The target is a sugar-binding protein from Pontibacter actiniarum, possibly just one domain of it.

Target sequence: MYTAPNLITIVSKENLDDYNGHPNKREIILENGLVKQKITYDDAYFWSYTDTIDYYYDAARRLQRTRQRTKHYVIERNYAFDAKGNLRSILGEKKDRYDNTVVGTTEEHFGGYDDKPNPLKGICLWQDLLYLTLSANNFTSYSYRGDKGFRDITWTLAYDENGNADFSK

Starting nanobody, numbered sequentially along the chain: EVQLVESGGGQVETGGSLRLSCQASGSISGALILAWFRQRPGKEREFVATIELLRETETYGSSVKGRFTISRDNAKSTVYLQMNSLKPEDTAVYYCYAFFPGAESWGQGTQVTVSS

Predicted complex (target, then binder):
């Protein structure tokens, strides 16, 4: 792994000659301690492409927007937080990369926050799951509206004597 | 706290297949993340496969994609890892993981040994 100021490079050396078209290299570019860009290289066969995510922050250093560029699409997501630092919504728009036609939109809402720490806060190398790491507390409701249809999900949280959520009671 | 118990590990020859099971002590229908990790000899624990509830996605580590499949059966409160085309470098202790809002749980692990 090579590291320079504001750059983290993760390279898998396993299966370099025996991979199923999956990326073997990721670059994470930092600016002022925040992730600015993630680049994933797909080196399948004799062709290659990159998947790039740009991260934009507000003045309070909270994630405000991401722009993901894939081979065929540009996906923009806008993040809104409440005053307690809890994520309330993610609004997404997917466009064809070349003609800018809107091919889909998504709307996600999070609510019913408790006052307990989120165990995943600040644990962010799972970039596909970044949105679960952003809030200070734990949500109990989620709604999705978009290309995959509609989903409304709620939970009831119970806590053990150590303050951890307890799904066994 | 939800308890997770892995089973289905064992010894298998290169090119073989195994199916790991992870039995939860309670419902997994509300788990935001269900995942498998592994720890190879002398290495740190590493990501293998994930099911994410909210966006309904499956994600795989680059070394196992195309060979391993994660799945779940909510009625049986069980998570599975189907491992095909096994290689000696897949030898590891495999751990089941679940994340619910406000809580995470790890299994104790099951050994998989792939012989040449």
């Amino acid at each position: 792994m090579y590291t320079a100021p504001n750059l983290i490079t993760i390279v898998s050396k396993e299966n370099l000659d025996d991979y199923n078209g999956h990326p073997n290299k990721r670059e994470i570019i930092l600016e002022n301690g925040l992730v600015k860009q993630k680049i994933t290289y797909d080196d399948a066969y004799f062709w290659s492409y990159t998947d790039t995510i740009d991260y934009y922050y507000d003045a309070a250093r909270r994630l405000q927007r991401t722009r993901q560029r894939t081979k065929h699409y540009v996906i923009e997501r806008n993040y809104a937080f409440d005053a307690k630092g809890n994520l309330r919504s993610i609004l997404g728009e997917k466009k064809d990369r070349y003609d800018n036609t809107v091919v889909g939109t998504t709307e996600e809402h999070f609510g019913g926050y408790d006052d307990k720490p989120n165990p995943l806060k600040g644990i962010c190398l799972w970039q596909d799951l970044l949105y679960l790491t952003l809030s200070a507390n734990n949500f109990t409701s989620y709604s999705y509206r978009g290309d995959k249809g509609f989903r409304d999900i709620t939970w009831t949280l119970a806590y053990d004597e150590n303050g951890n959520a307890d799904f066994s009671k | 706290e939800v308890q997770l118990v892995e089973s289905g590990g064992g010894q298998v020859e290169t090119g073989g297949s195994l199916r790991l099971s992870c039995q939860a002590s309670g419902s997994i229908s509300g788990a935001l993340i269900l995942a498998w990790f592994r720890q190879r000899p002398g290495k740190e624990r590493e990501f293998v496969a994930t099911i994410e509830l909210l966006r309904e996605t499956e994600t795989y580590g680059s070394s196992v994609k195309g060979r391993f499949t994660i799945s779940r059966d909510n009625a049986k409160s069980t998570v599975y890892l189907q491992m095909n085309s096994l290689k000696p470098e897949d030898t590891a202790v495999y751990y089941c993981y679940a994340f619910f809002p406000g809580a995470e749980s790890w299994g104790q692990g099951t050994q998989v040994t792939v012989s040449s």

All structures and binding outcomes here are computed predictions, with no experiment behind them.

## Variant 1

Q: Could L32R+F99H weaken the predicted interaction?

A: Yes, severely. In the starting design, CDR1's L32 rests against target L132, F139 and W155, and CDR3's F99 against target P119 and L120. The variant cannot be placed reliably on the target. Both changes bring polar groups to greasy surfaces, so either could be responsible. The starting design remains the current lead.

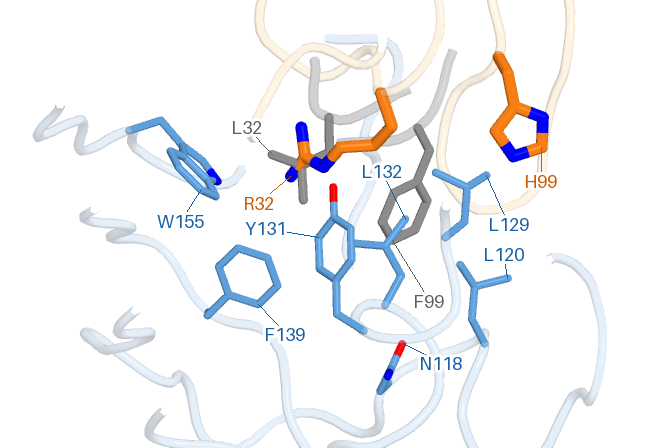
L32R+F99H near target L120, L132, F139 and W155, with old side chains gray, new ones orange and target residues blue. Here and below, any dashes link polar atoms that lie close in one sampled model; the text follows the consensus of the predictions, so the two can differ.

## Variant 2

Q: Can G26W out-bind the current lead in the model?

A: Yes, it can. G26 in CDR1 has no side chain and no lasting contact, whereas tryptophan lies against target F167, S168 and K169. The added buried surface probably outweighs the loss of packing between binder E52 and target Y131. G26W is carried forward.

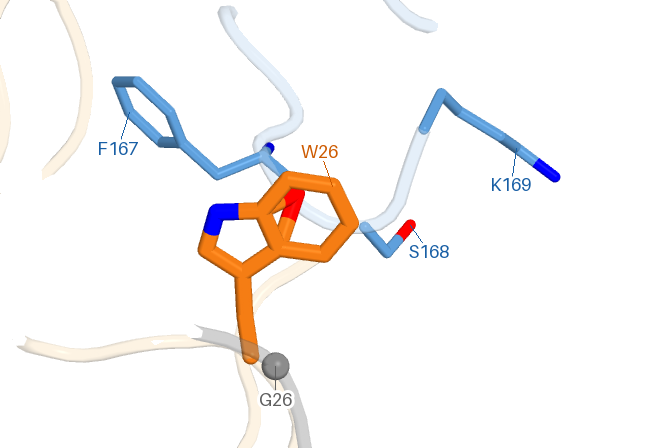
G26W beside target F167, S168 and K169.

## Variant 3

Q: With L53P+P101Q, would the binder be expected to hold on more firmly?

A: No, far less firmly. CDR2's L53 touches target I153 and makes a backbone hydrogen bond to target R151; proline, which lacks a backbone NH, keeps neither. In CDR3, Q101 retains target W155 but trades F139 for L157. Binder G30 and G102 also lose backbone hydrogen bonds, and binder E52 approaches the like-charged target D128. The blame cannot be split, and both changes are dropped.

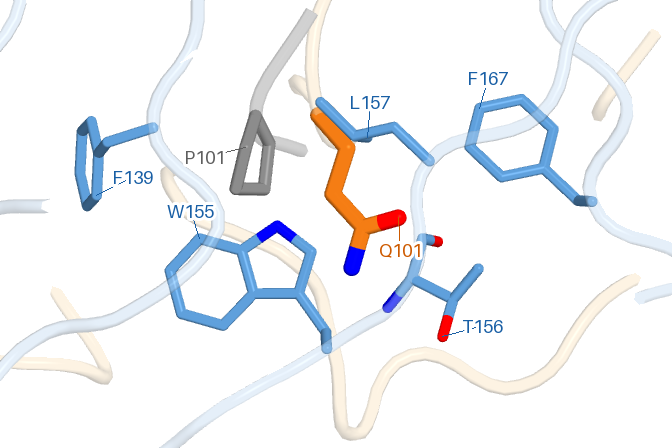
P101Q near target F139, W155 and L157.

## Variant 4

Q: Does E52D+P101S reduce the predicted affinity?

A: No, it raises it. The shorter D52 in CDR2 keeps the hydrogen bond to target Y131 and the contact with L129, and now also leans on Y131. S101 stays against target W155 and replaces proline's packing against F139 with a hydrogen bond to that residue's backbone.

Elsewhere, binder T59 gains a hydrogen bond to target D128, while binder G30 loses its bond to W155 and binder L53 leaves I153. Better-fitting polar groups may explain the gain, though neither change is tested alone. Both join the current lead.

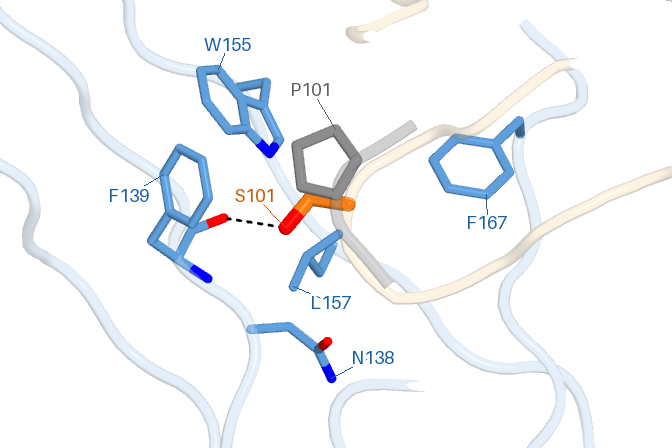
P101S near target N138, F139 and W155.

## Variant 5

Q: How does S101H+G102F affect predicted recognition of the target?

A: Recognition suffers. H101 hydrogen-bonds to target W155 and reaches L157, but gives up the bond to the F139 backbone. F102 spreads over target P119, N138, L157, Y159 and A165, yet loses glycine's backbone bond to N138. Binder T59 also lets go of target D128. Extra bulk in CDR3 apparently fails to repay these hydrogen bonds, and the pair is dropped.

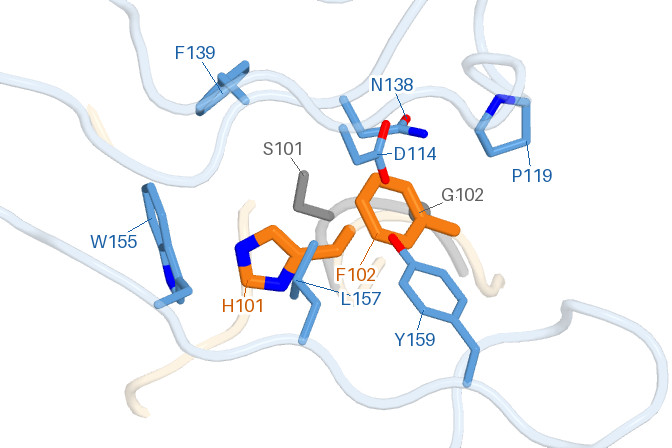
S101H+G102F near target P119, N138, F139, W155 and L157.

## Variant 6

Q: Could D52M weaken the modelled interaction?

A: Yes, greatly. D52 sits against target L129 and Y131, and with methionine no dependable binding arrangement emerges. Both glutamate and aspartate hydrogen-bond to Y131, so losing the carboxylate is a likely cause. D52 stays.

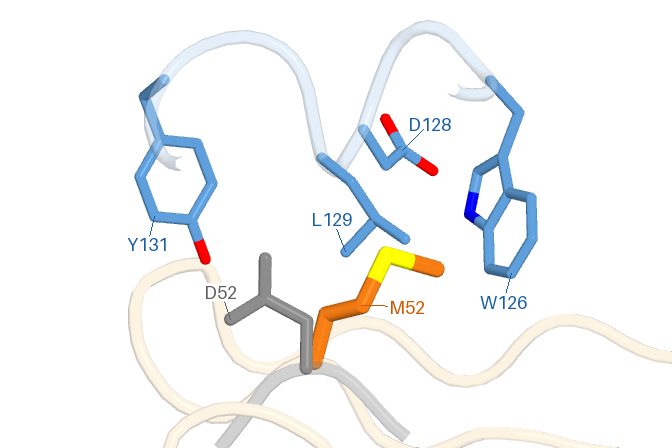
D52M near target D128, L129 and Y131.

## Variant 7

Q: Is F100W predicted to out-bind the current lead?

A: No, it ties. Either ring at this CDR3 position meets target F167, and the larger one finds no new partner. The bond from binder T59 to target D128 disappears without evident cost. F100 stays.

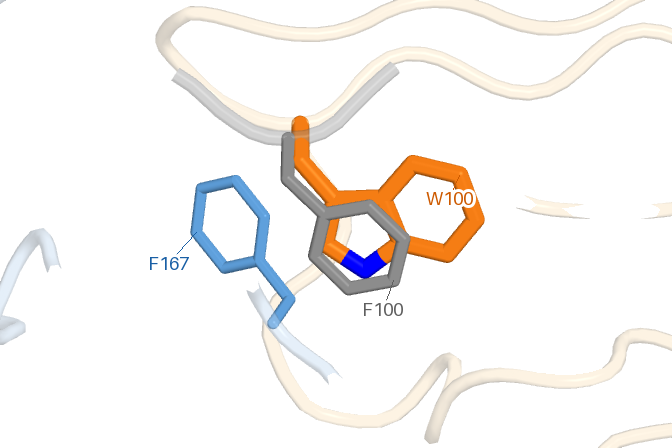
F100W beside target F167.

## Variant 8

Q: Would F100L give a firmer predicted hold?

A: No, about as firm as before. Leucine covers target F167 as phenylalanine does, suggesting that this contact needs nonpolar surface but no aromatic ring. The current lead is unchanged.

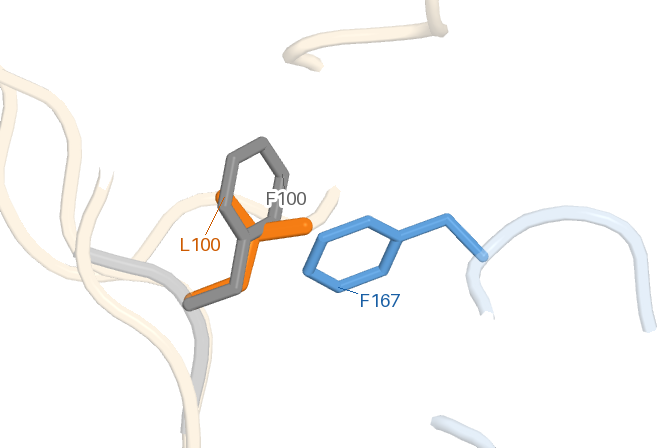
F100L beside target F167.

## Variant 9

Q: Does L54K+E56D reduce the computed affinity?

A: Yes, sharply. CDR2's L54 nestles among target F139, Y142 and W155, with a backbone bond to R151, while E56 forms a salt bridge with target R151. The variant yields no trustworthy complex. Lysine may bury a charge among the rings, and aspartate may be too short for the bridge, but the effects cannot be separated. Neither is kept.

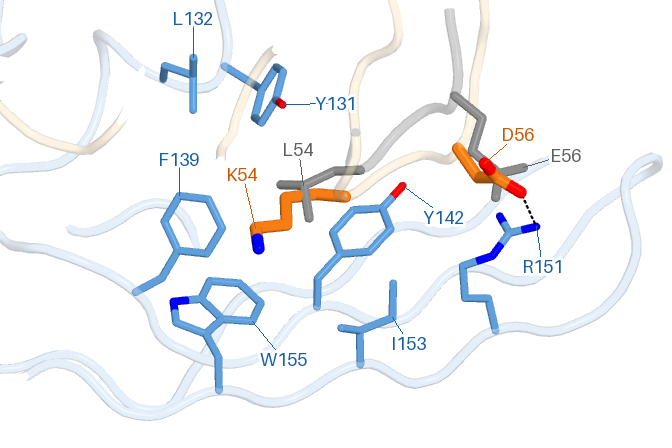
L54K+E56D near target F139, Y142, R151 and W155.

## Variant 10

Q: What does F100Y do to modelled recognition?

A: It looks essentially the same. Tyrosine keeps the contact with target F167, and its hydroxyl finds no partner on the target. F100 is retained.

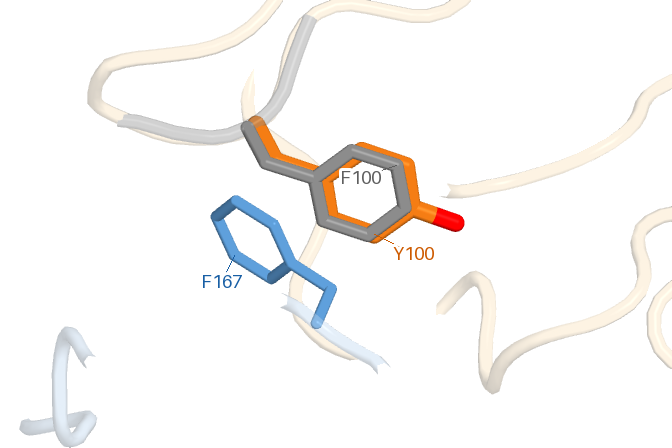
F100Y beside target F167.

## Variant 11

Q: Could L53R weaken the predicted interaction?

A: Unlikely; it should strengthen it. In the current lead, L53 has no persistent contact, and arginine only grazes target I153, so local contacts do not explain the gain. Farther away, binder F37 and Y97 pick up target L125 and binder F99 picks up L132, while binder D52 loses L129. The benefit may come from slightly different seating. L53R is carried forward.

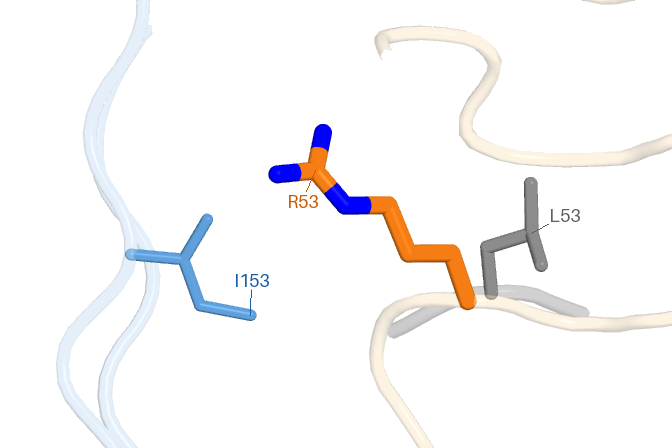
L53R beside target I153.

## Variant 12

Q: Can R55I out-bind the current lead in the model?

A: No, it falls far short. CDR2's R55 forms a salt bridge with target E108 and lies along Y131, despite sitting near the positive R77. With isoleucine, the model finds no convincing fit. A short, branched hydrocarbon cannot pair with E108, which probably matters more than relieving the repulsion. R55 stays.

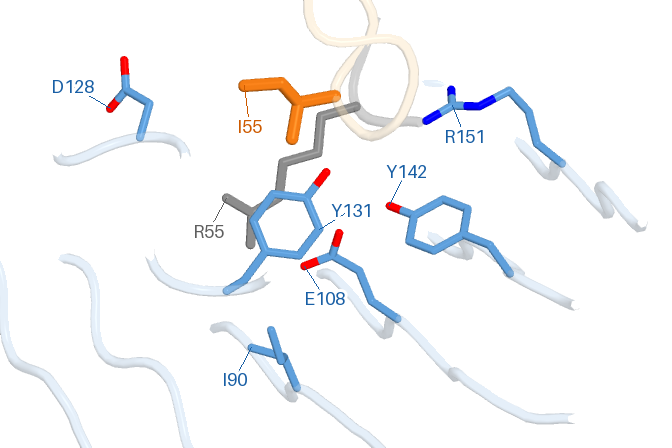
R55I, laid onto the earlier design's pose, near target E108, Y131 and R151.

## Variant 13

Q: With R55M+S101Q, would the predicted hold be firmer?

A: No, far weaker. The complex is too uncertain to read new contacts from. Methionine is long but cannot form the salt bridge with target E108, and glutamine may not reproduce serine's bond to the target F139 backbone. The first explanation fits R55I, though both changes may contribute. Both are dropped.

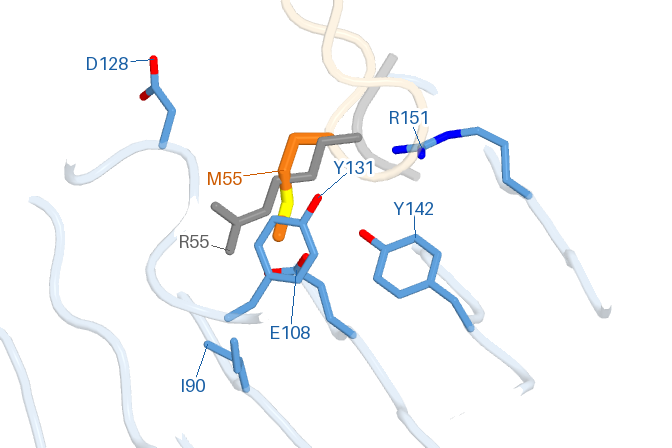
R55M near target E108, Y131 and R151.

## Variant 14

Q: Does Y97T reduce the expected affinity?

A: Yes, by a lot. CDR3's Y97 presses against target L125, while the smaller threonine makes no lasting contact. The binder moves: its W26, F37 and F99 lose target S168, L125 and P119 respectively, although its L54 gains Y131. The tyrosine seems to brace the wider interface, and it stays.

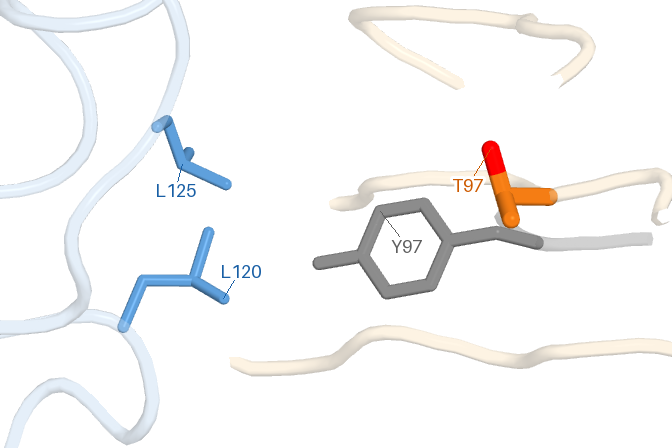
Y97T near target L120 and L125.

## Variant 15

Q: How does D52I+F100I affect predicted recognition?

A: Recognition suffers badly, and no credible complex forms. Isoleucine at 52 cannot hydrogen-bond to target Y131, while isoleucine at 100 replaces the ring against target F167. Given the results for D52M and F100L, position 52 is the likelier cause, though F100I is never tested alone. Neither is kept.

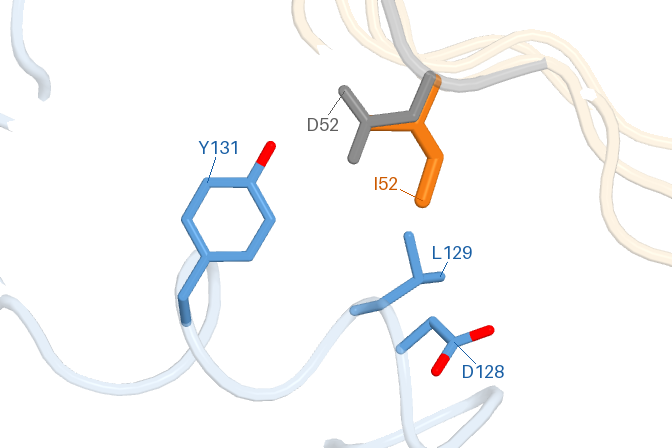
D52I, laid onto the earlier design's pose, near target D128, L129 and Y131.

## Variant 16

Q: Could R55Y+F99L weaken the modelled interaction?

A: Yes, substantially. Y55 still lies against target Y131, but offers E108 a hydrogen bond in place of the salt bridge. L99 keeps target L120 and L132 and loses P119. The binder settles differently, with its I33 leaving target L132 and its F37 and Y97 leaving L125. The lost charge, the smaller side chain at 99, or both may be responsible. The pair is dropped.

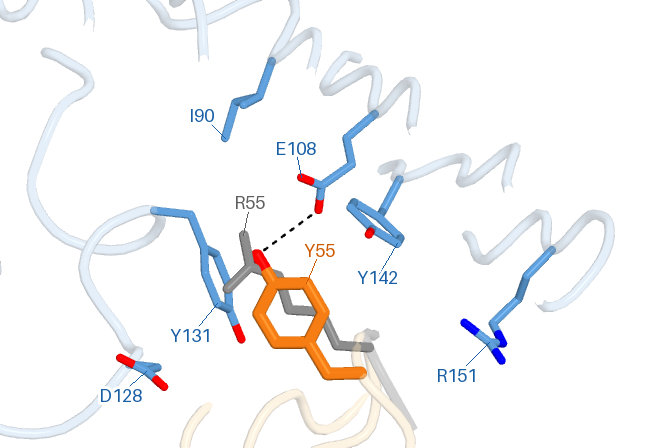
R55Y near target E108, Y131 and R151.

## Variant 17

Q: Is E104W predicted to out-bind the current lead?

A: No, it falls short. CDR3's E104 only brushes target P119 and L120, whereas tryptophan sits against both and reaches I123. These added contacts do not explain the decline. E104 stays.

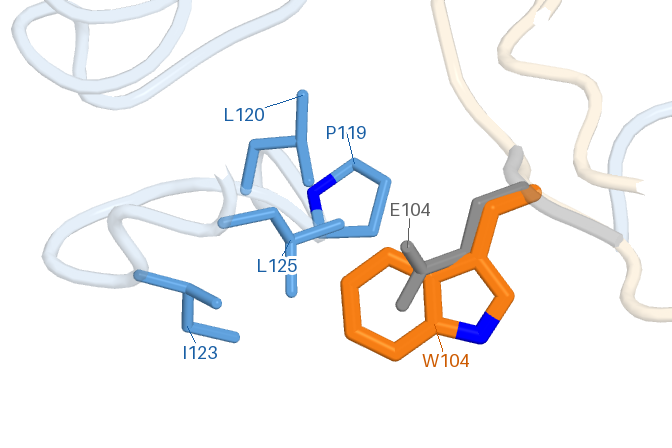
E104W near target P119, L120 and I123.

## The resulting design

The best design overall is variant 11, which carries G26W+E52D+L53R+P101S. It has a confidently modelled interface and is predicted to bind far better than the starting nanobody.

Final sequence: EVQLVESGGGQVETGGSLRLSCQASWSISGALILAWFRQRPGKEREFVATIDRLRETETYGSSVKGRFTISRDNAKSTVYLQMNSLKPEDTAVYYCYAFFSGAESWGQGTQVTVSS

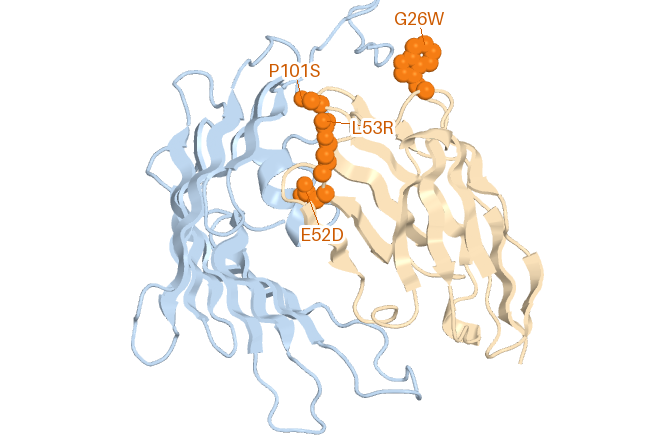
The whole final complex, with the target pale blue, the binder pale orange and side chains that differ from the start as orange spheres.

## What this target wants

In CDR2, the predictions favor an acidic residue at 52 to hydrogen-bond with target Y131, and arginine at 55 to pair with target E108. Single changes to nonpolar residues are very costly at both. Arginine is also preferred at 53, apparently for indirect reasons.

On nonpolar surfaces, they favor tryptophan at binder position 26 against target F167 and S168, and tyrosine at 97 against target L125. Position 100 is forgiving, with phenylalanine, tryptophan, tyrosine and leucine serving about equally against target F167.

Other preferences rest on paired changes and are less certain. Binder L32 and L54 cover target F139 and W155, binder F99 covers target P119, L120 and L132, and binder E56 pairs with target R151. The small binder residues S101 and G102 hydrogen-bond to the target's F139 backbone and N138.

The predictions argue against stripping the charges from 52 and 55 or shrinking 97 and, more tentatively, against charges at 32 and 54 or proline at 53. They also discourage bulk at 101, 102 and 104, where touching more of the target does not bring better predicted binding.